User: The target is a putative endonuclease from Gammaproteobacteria.

Target sequence: MTEKTAAQWSVYLIRTASNQLYCGVTTDVERRFSEHQNSKKGAKFLKGKGPLALAWSEPVGDKKTAMRLEYKIKQLSKAQKESIVNKTLQINALL

Starting minibinder sequence: GEEEEEEELEELVRRVEKYIEKYAELIKKIKNADDLYEVLHELMDYVHDMLENYDFSPKQRARIKRKEDEAVEAAFKRLDRIEEREQ

Backbone model:
């Protein structure tokens, strides 16, 4: 029996220089953050908004779960996103 | 003035609504999960960019979010069906 594909998706929040929080998903947080910070592959929203910081990330499992969480998090207020960073709001509650 | 800015924003709201409608129609036609995930993410990022970059009124934001919610829910329902068949 071959090992099943273990695609591990993470959800993350990136903080901009003006203190905005951007939510995305990826299988490799370090690579994706570097793309946002250092390359043309980064999200349009983040262009020119450096210095950037990785404020929070969490592995969440499969791509669909990650995308559902990404959508839910994008709908939150800034204060609620800060609560995720502070770990006073757990993302499992958004499912 | 302010009335002209509101009229310009209202046109932008309509453009956003049409963009969402286009993606909602595309979502109905996509048959594989990978393409559907990509389209869904493009939609979510586009709407995020618009809501963050423009100072829409609360009513305008609600219109955009309601339309986005409908398209996103439809996409996840299709993803559920596609992945259920793969079981």
């Amino acid at each position: 029996m071959t090992e099943k594909t273990a695609a591990q998706w993470s959800v993350y929040l990136i903080r901009t220089a003006s203190n905005q929080l951007y939510c995305g998903v990826t299988t490799d947080v370090e690579r994706r953050f570097s793309e946002h910070q250092n390359s043309k592959k980064g999200a349009k929203f983040l262009k020119g908004k450096g210095p950037l910081a990785l404020a929070w990330s969490e592995p969440v499992g499969d791509k669909k779960t990650a995308m559902r969480l990404e959508y839910k998090i994008k709908q939150l207020s800034k204060a609620q996103k800060e609560s995720i960073v502070n770990k006073t709001l757990q993302i499992n509650a958004l499912l | 003035g302010e009335e002209e800015e509101e009229e310009e924003l209202e046109e932008l709201v309509r453009r956003v609504e049409k963009y969402i409608e286009k993606y909602a129609e595309l979502i109905k036609k996509i048959k594989n999960a990978d393409d559907l995930y990509e389209v869904l993410h493009e939609l979510m990022d586009y709407v995020h960019d618009m809501l963050e970059n423009y100072d829409f009124s609360p009513k305008q934001r609600a219109r955009i979010k309601r339309k986005e919610d409908e398209a996103v829910e439809a996409a996840f329902k299709r993803l559920d069906r596609i992945e259920e068949r793969e079981q």

Model: Nothing here is measured in a lab, as both the structures and the effect of each mutation are computed predictions.

User: What happens if the binder has glutamate 11 to alanine, glutamate 25 to arginine and aspartate 49 to glycine?

Model: Predicted affinity rises, and this candidate becomes the parent. Positions 11 and 25, on the binder's first helix, make no lasting target contact. On its second helix, Asp49 grazes the target's Lys44 and Phe45, while glycine grazes only Phe45. The binder's Glu52 also gains a salt bridge to target Lys81, but no single mutation can be credited.

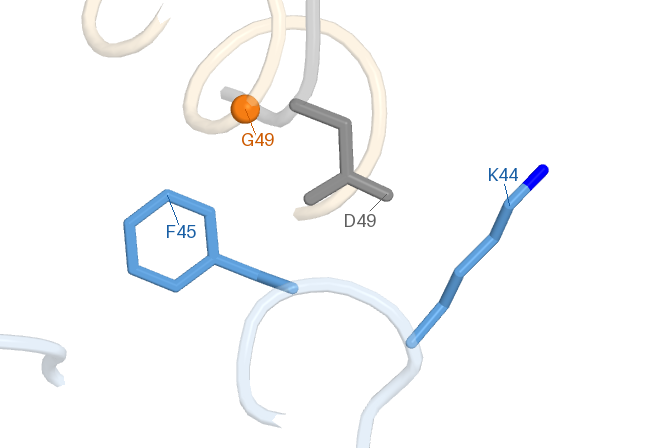
Aspartate 49 to glycine beside target Lys44 and Phe45, with the old side chain gray, the new one orange and target residues blue. Here and below, any dashes link polar atoms that lie close in one sampled model; a bond that most other predictions lack is treated as absent in the text.

User: What about leucine 40 to phenylalanine, aspartate 69 to leucine and glutamate 73 to glutamine?

Model: Predicted binding is greatly reduced. Phe40 still rests on target Met67, and on the third helix Leu69 trades hydrogen bonds with target Tyr71 for nonpolar contact. Gln73 loses a faint touch on target Arg68. The binder's Tyr37, His41 and His48 each lose a contact, suggesting that added bulk shifts the second helix.

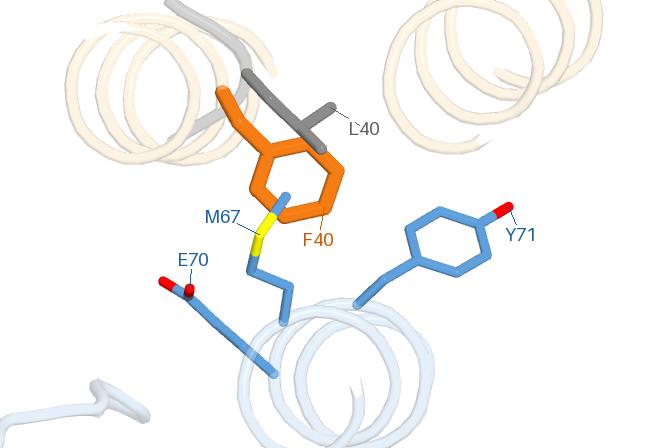
Leucine 40 to phenylalanine, with target Met67, Glu70 and Tyr71.

User: And tyrosine 37 to tryptophan, lysine 65 to methionine and aspartate 80 to tyrosine?

Model: This is expected to be a much weaker binder. Trp37 keeps tyrosine's contacts with target Lys63, Lys64 and Met67, and Met65 settles against target Gln75. Uncharged Tyr80, however, cannot keep the salt bridge to target Lys64, and the binder's Phe76 loses that lysine too, which may account for the drop.

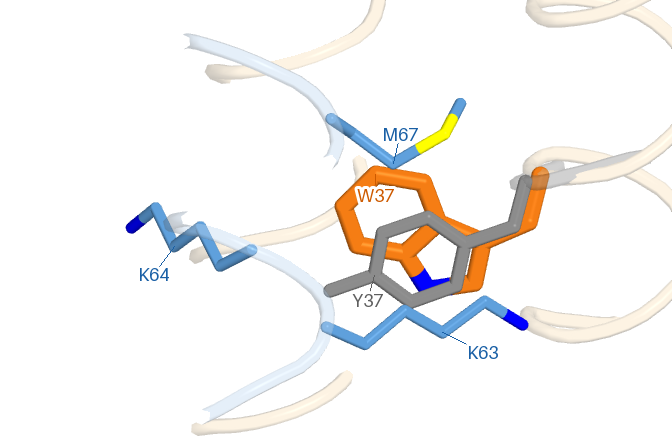
Tyrosine 37 to tryptophan, with target Lys63, Lys64 and Met67.

User: How do methionine 44 to tryptophan, glutamate 68 to aspartate and glutamate 86 to isoleucine fare?

Model: Predicted affinity falls sharply. Trp44 adds target Met67 to methionine's contacts with Glu70, Tyr71 and Lys74. Asp68 stays against target Tyr71 and hydrogen-bonds to Gln75, while position 86 remains clear of the target. The contacts don't explain the loss, though tryptophan may be too large for this central spot.

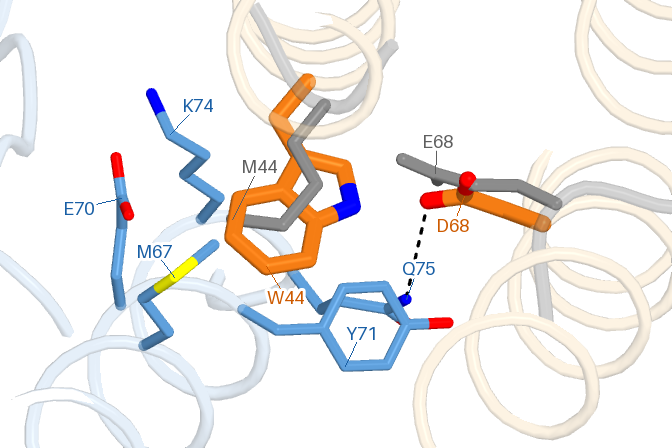
Methionine 44 to tryptophan and glutamate 68 to aspartate, with target Met67, Glu70, Tyr71, Lys74 and Gln75.

User: Suppose the mutations are tyrosine 37 to phenylalanine, leucine 40 to lysine and glutamate 73 to histidine?

Model: Predicted binding is far poorer, and the binder cannot be placed reliably, so its new contacts are unknown. In the parent, Tyr37 and Leu40 both cover target Met67. A charged lysine plausibly suits that greasy patch badly.

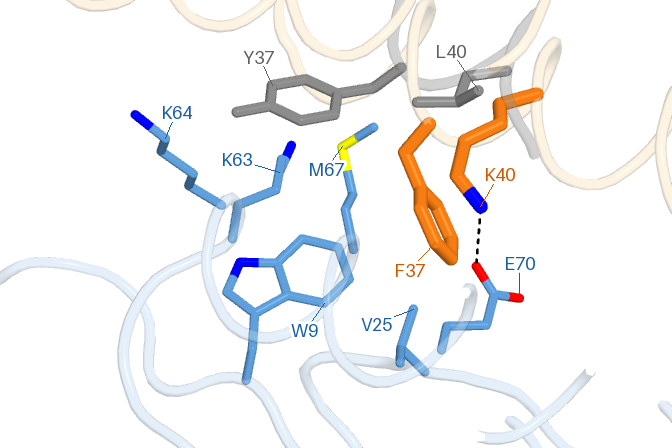
Tyrosine 37 to phenylalanine and leucine 40 to lysine, with target residues including Lys63, Lys64 and Met67.

User: What do leucine 40 to glycine, leucine 79 to aspartate and glutamate 83 to serine do?

Model: They bring a large fall in predicted affinity. Gly40 has no side chain to reach target Met67, and glycine tends to loosen a helix. Ser83 gives up the salt bridge to target Lys64, which Asp79, like leucine, only brushes. Either lost contact could matter.

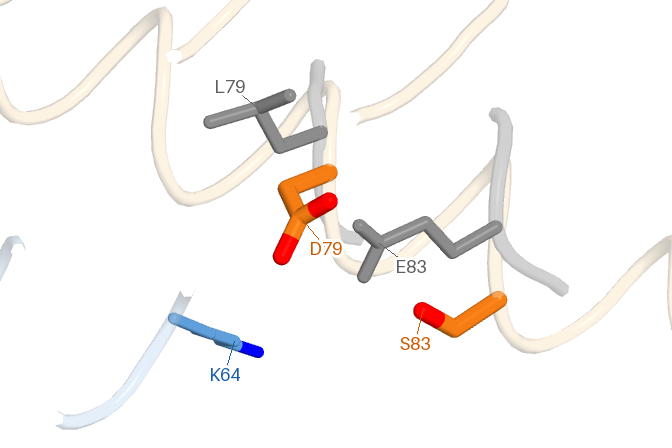
Leucine 79 to aspartate and glutamate 83 to serine, with target Lys64.

User: What about methionine 44 to leucine with aspartate 69 to alanine?

Model: This candidate is expected to be a stronger binder and becomes the parent. Leu44 keeps target Glu70 and Tyr71 but lets go of Lys74. Ala69 drops the hydrogen bonds to target Tyr71, and the binder's Glu68 gains one to target Gln75, while its Glu52 loses the salt bridge. Compact, helix-friendly side chains may seat better around the tyrosine ring.

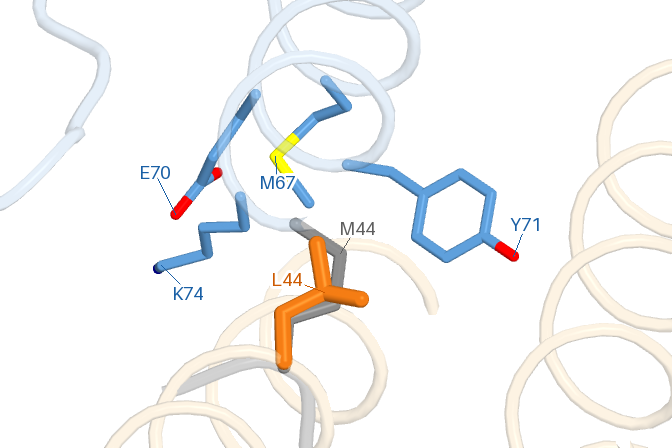
Methionine 44 to leucine, with target Met67, Glu70, Tyr71 and Lys74.

User: And histidine 48 to phenylalanine, glutamate 68 to arginine and phenylalanine 76 to tryptophan?

Model: Predicted binding is essentially unchanged, so the parent stays. Phe48 meets target Tyr22, Phe45 and Lys74 as histidine does. Arg68 lies along target Tyr71 and Gln75 without the hydrogen bond, and Trp76 keeps target Met67 and Arg68 but loses Lys64. The mutations may each be tolerated, or may offset one another.

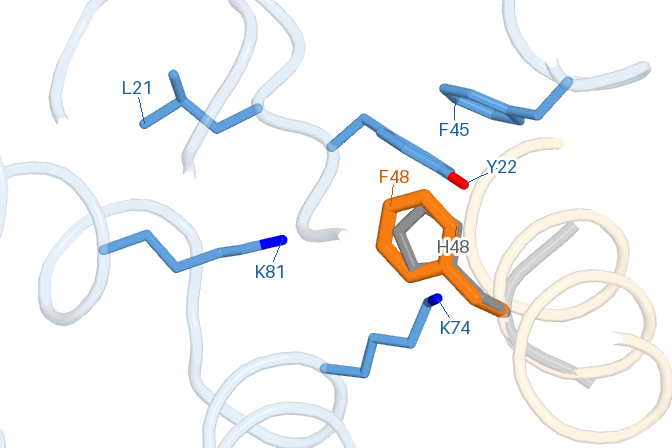
Histidine 48 to phenylalanine, with target residues including Tyr22, Phe45 and Lys74.

User: How about leucine 40 to phenylalanine, glutamate 68 to tyrosine and alanine 69 to asparagine?

Model: Predicted affinity falls. Tyr68 retains target Tyr71 but loses the hydrogen bond to Gln75, and Asn69 adds one to target Tyr71. Phe40 still meets target Met67, yet the binder's Tyr37 again moves from target Lys64 toward Val25. Since glycine at 40 accompanies the same shift, leucine may be the size that holds this helix in place.

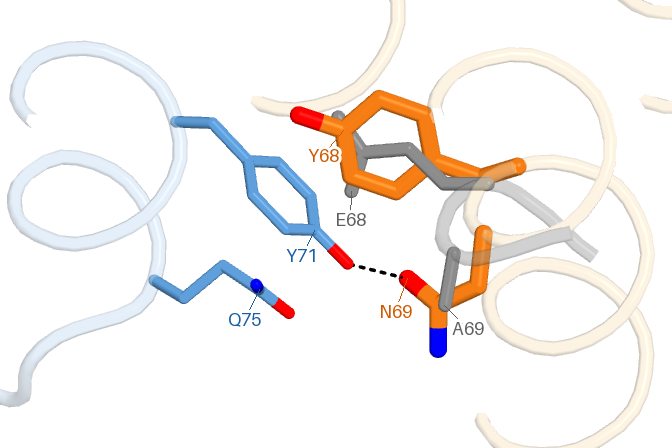
Glutamate 68 to tyrosine and alanine 69 to asparagine, with target Tyr71 and Gln75.

User: What follows from glutamate 68 to leucine, phenylalanine 76 to tyrosine and glutamate 86 to leucine?

Model: A weaker binder is expected. Leu68 touches target Tyr71 but cannot hydrogen-bond to Gln75, and Leu86 makes no lasting contact. Tyr76 hydrogen-bonds to the backbone of target Met67 and Arg68, but its ring keeps only Arg68, losing Lys64 and Met67. The new bonds may not repay the lost nonpolar contact.

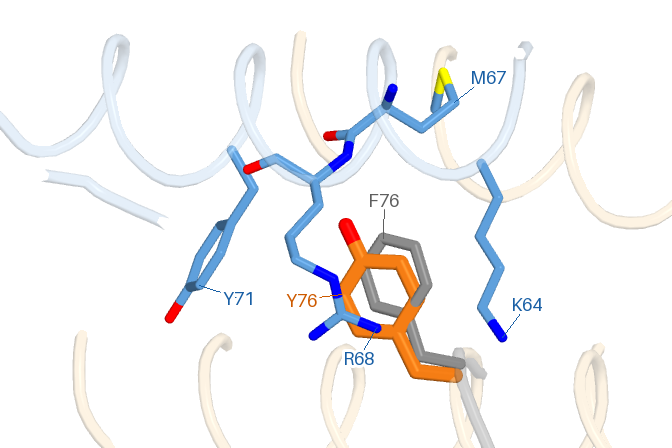
Phenylalanine 76 to tyrosine, with target Lys64, Met67, Arg68 and Tyr71.

User: And histidine 41 to tyrosine with glutamate 86 to aspartate?

Model: Predicted binding drops steeply. His41 lies against target Met67 and hydrogen-bonds to Glu70, whereas Tyr41 leaves both and bonds to target Arg32. Position 86 stays off the interface, so the likelier cause is a ring too large for position 41.

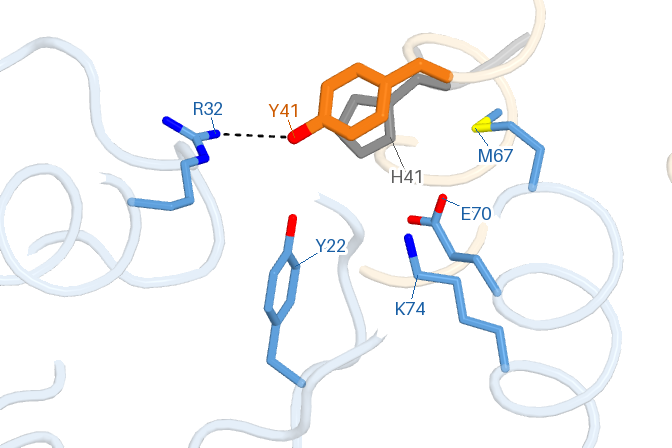
Histidine 41 to tyrosine, with target residues including Arg32, Met67 and Glu70.

User: What about tyrosine 37 to arginine, aspartate 45 to serine and glutamate 68 to aspartate?

Model: This candidate is expected to be a far weaker binder. Arg37 loses target Lys64 and brings positive charge near Lys63. Ser45 forfeits the hydrogen bond to target Tyr22 and the salt bridge to Lys74. The shorter Asp68 loses target Gln75 and only skims Tyr71. Any of these could contribute.

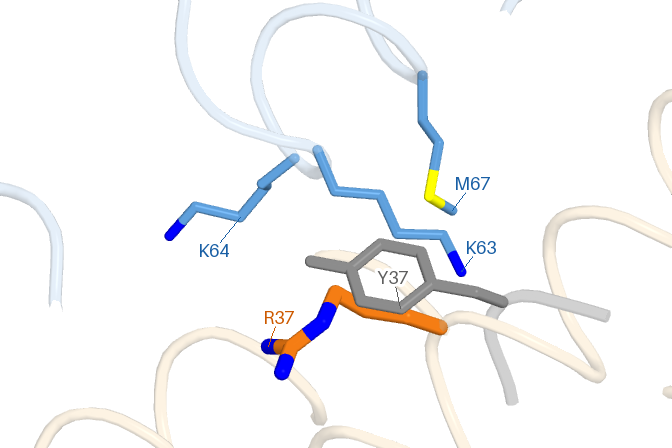
Tyrosine 37 to arginine, with target Lys63, Lys64 and Met67.

User: How do glycine 49 to isoleucine, leucine 79 to glutamine and glutamate 83 to phenylalanine compare?

Model: Predicted affinity is much lower. Ile49 gains contact with target Lys44 and Phe45, and Gln79 with target Lys64 and Met67. But Phe83 loses the salt bridge to target Lys64, and the binder's His48, Glu68 and Phe76 each lose a contact. The additions seem to come at the expense of the existing fit.

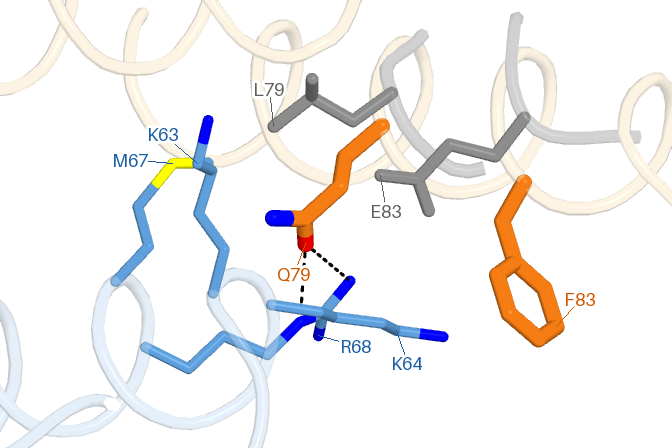
Leucine 79 to glutamine and glutamate 83 to phenylalanine, with target Lys63, Lys64, Met67 and Arg68.

User: And valine 13 to alanine, histidine 41 to alanine and histidine 48 to phenylalanine?

Model: Predicted binding is improved, making this the parent. Position 13 is away from the target. Ala41 only grazes target Met67 and has no bond to Glu70, so that bond appears dispensable. Phe48 keeps target Tyr22, Phe45 and Lys74, and its less polar ring may suit those aromatic neighbors. It also appears in an earlier candidate with no gain, so the credit is uncertain.

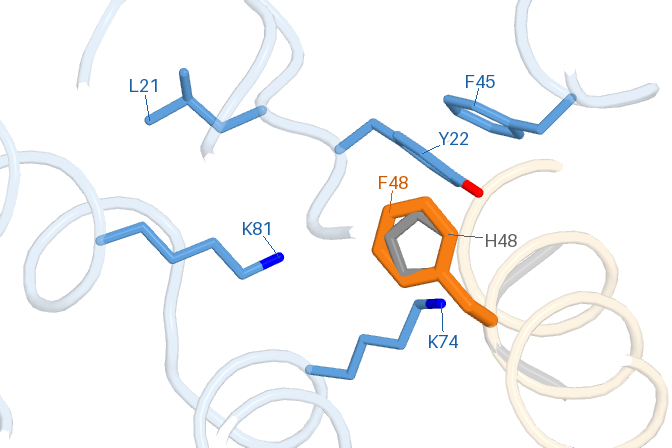
Histidine 48 to phenylalanine, with target Leu21, Tyr22, Phe45, Lys74 and Lys81.

User: What about tyrosine 19 to phenylalanine with aspartate 80 to glutamate?

Model: Predicted affinity holds about level, and the parent is kept. Position 19 makes no lasting target contact. Glu80 moves the salt bridge from target Lys64 to Arg68, suggesting that either acid can serve beside this positive patch.

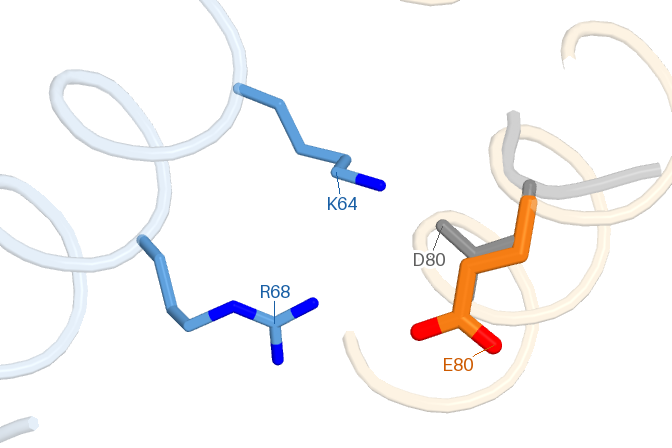
Aspartate 80 to glutamate, with target Lys64 and Arg68.

User: And leucine 44 to isoleucine, aspartate 45 to glutamate and leucine 79 to alanine?

Model: Predicted binding is reduced. Glu45 preserves aspartate's links to target Tyr22 and Lys74, and is likewise near the negative Glu70. Ile44 keeps target Tyr71 but loses Glu70, Ala79 no longer reaches target Lys64, and the binder's Glu68 loses its hydrogen bond. Isoleucine's branch near the backbone may fit less well than leucine's shape.

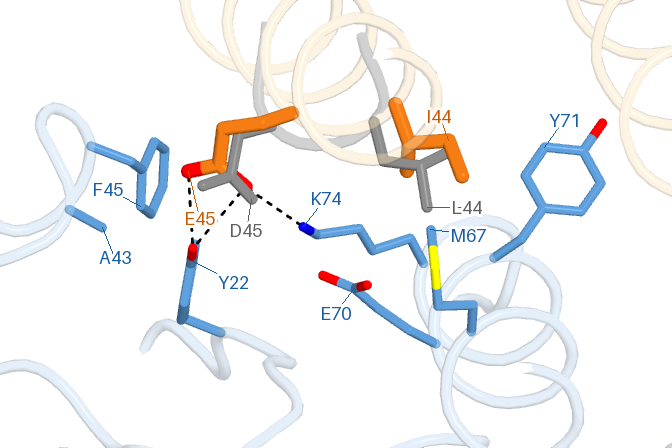
Leucine 44 to isoleucine and aspartate 45 to glutamate, with target residues including Tyr22, Glu70, Tyr71 and Lys74.

User: What comes of glutamate 52 to aspartate, phenylalanine 76 to tyrosine and glutamate 83 to glutamine?

Model: Predicted affinity falls a long way. Asp52 keeps target Gln20 and Phe45 and adds a salt bridge to Lys49. Tyr76 bonds to the backbone of target Arg68 but leaves Met67, and neutral Gln83 only brushes target Lys64. Those losses probably outweigh the additions.

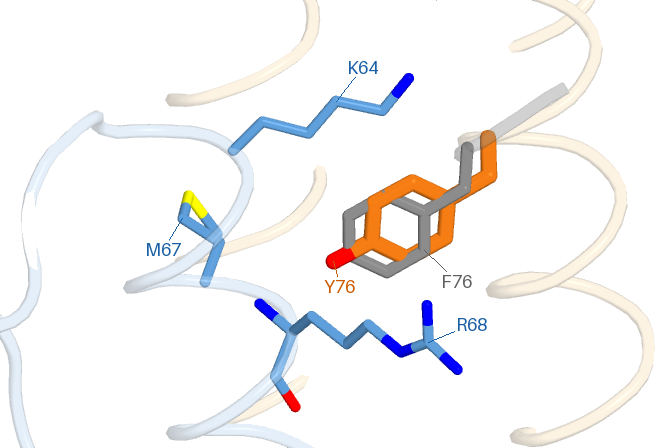
Phenylalanine 76 to tyrosine, with target Lys64, Met67 and Arg68.

User: How about leucine 44 to methionine, phenylalanine 76 to leucine and glutamate 83 to aspartate?

Model: A much weaker binder is expected. Met44 adds target Met67 and Lys74, but the smaller Leu76 keeps only target Arg68. Asp83 retains the charge yet loses the salt bridge to target Lys64, so length seems to matter there too.

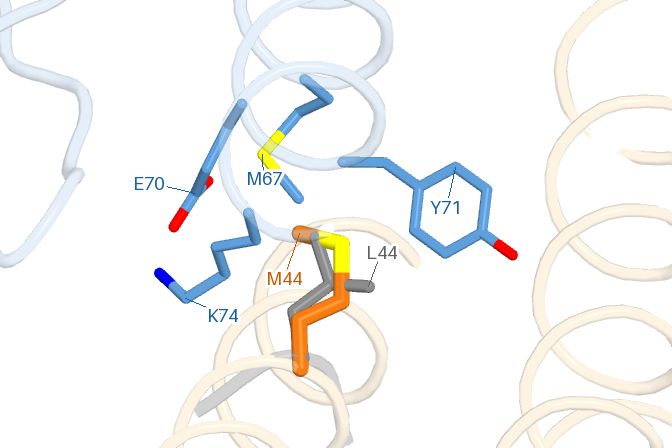
Leucine 44 to methionine, with target Met67, Glu70, Tyr71 and Lys74.

User: And aspartate 45 to phenylalanine, asparagine 53 to aspartate and glutamate 83 to serine?

Model: Predicted binding is severely reduced, with no dependable placement of the binder. The mutations remove the acids that pair with target Lys74 and Lys64 in the parent, a plausible cause. The parent's Asn53 only skims target Phe45 and Lys49.

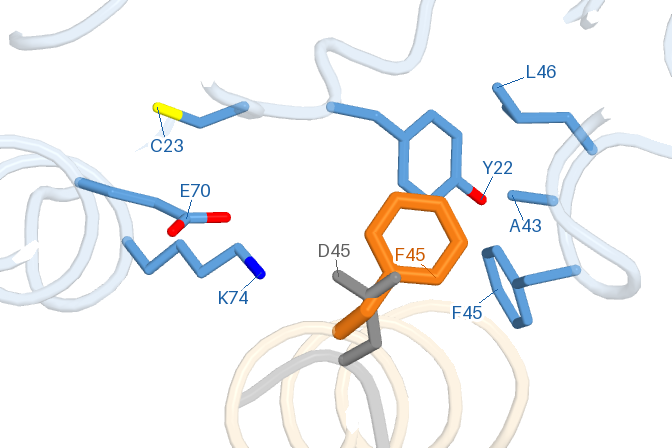
Aspartate 45 to phenylalanine, with target residues including Tyr22, Phe45, Glu70 and Lys74.

User: Which design is best overall?

Model: It is the parent carrying Ala11, Ala13, Arg25, Ala41, Leu44, Phe48, Gly49 and Ala69. It is expected to be a much stronger binder than the starting design, with a confidently predicted interface.

Its sequence is: GEEEEEEELEALARRVEKYIEKYARLIKKIKNADDLYEVLAELLDYVFGMLENYDFSPKQRARIKRKEAEAVEAAFKRLDRIEEREQ

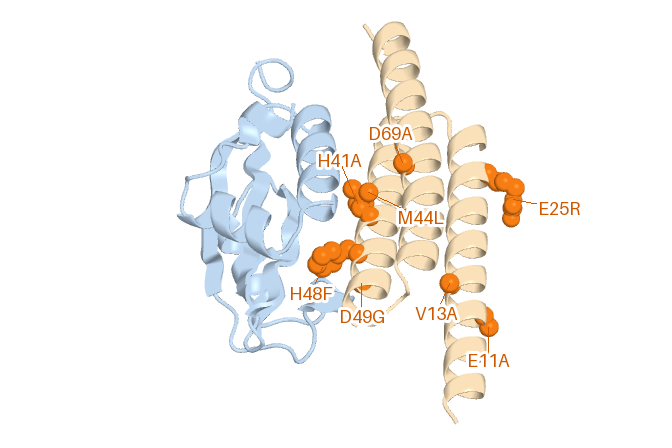
The final complex, with the target pale blue, the binder pale orange and side chains that differ from the start as orange spheres.

User: What does this target want from a binder?

Model: The predictions favor a nonpolar core on the binder's second and third helices, though grouped mutations make each preference an inference. Tyr37, Leu40 and Phe76 cover target Met67, with tryptophan apparently tolerated at 76. Leu44 and Val72 meet target Tyr71, and an aromatic ring at 48 sits against target Tyr22, Phe45 and Lys74.

Around that core, they favor acids on the binder: Asp45 for target Tyr22 and Lys74, either acid at 80 for target Lys64 or Arg68, and glutamate specifically at 83 for target Lys64. The binder's Glu52 and Glu68 hydrogen-bond to target Gln20 and Gln75, although arginine seems acceptable at 68. Small residues suit binder positions 41, 49 and 69.

The predictions argue against replacing the binder's Tyr37 or Leu40, putting large rings at 41 or 44, using tyrosine or leucine at 76, and removing the charge at 45, 80 or 83. Here, extra contacts alone are a poor guide to predicted affinity.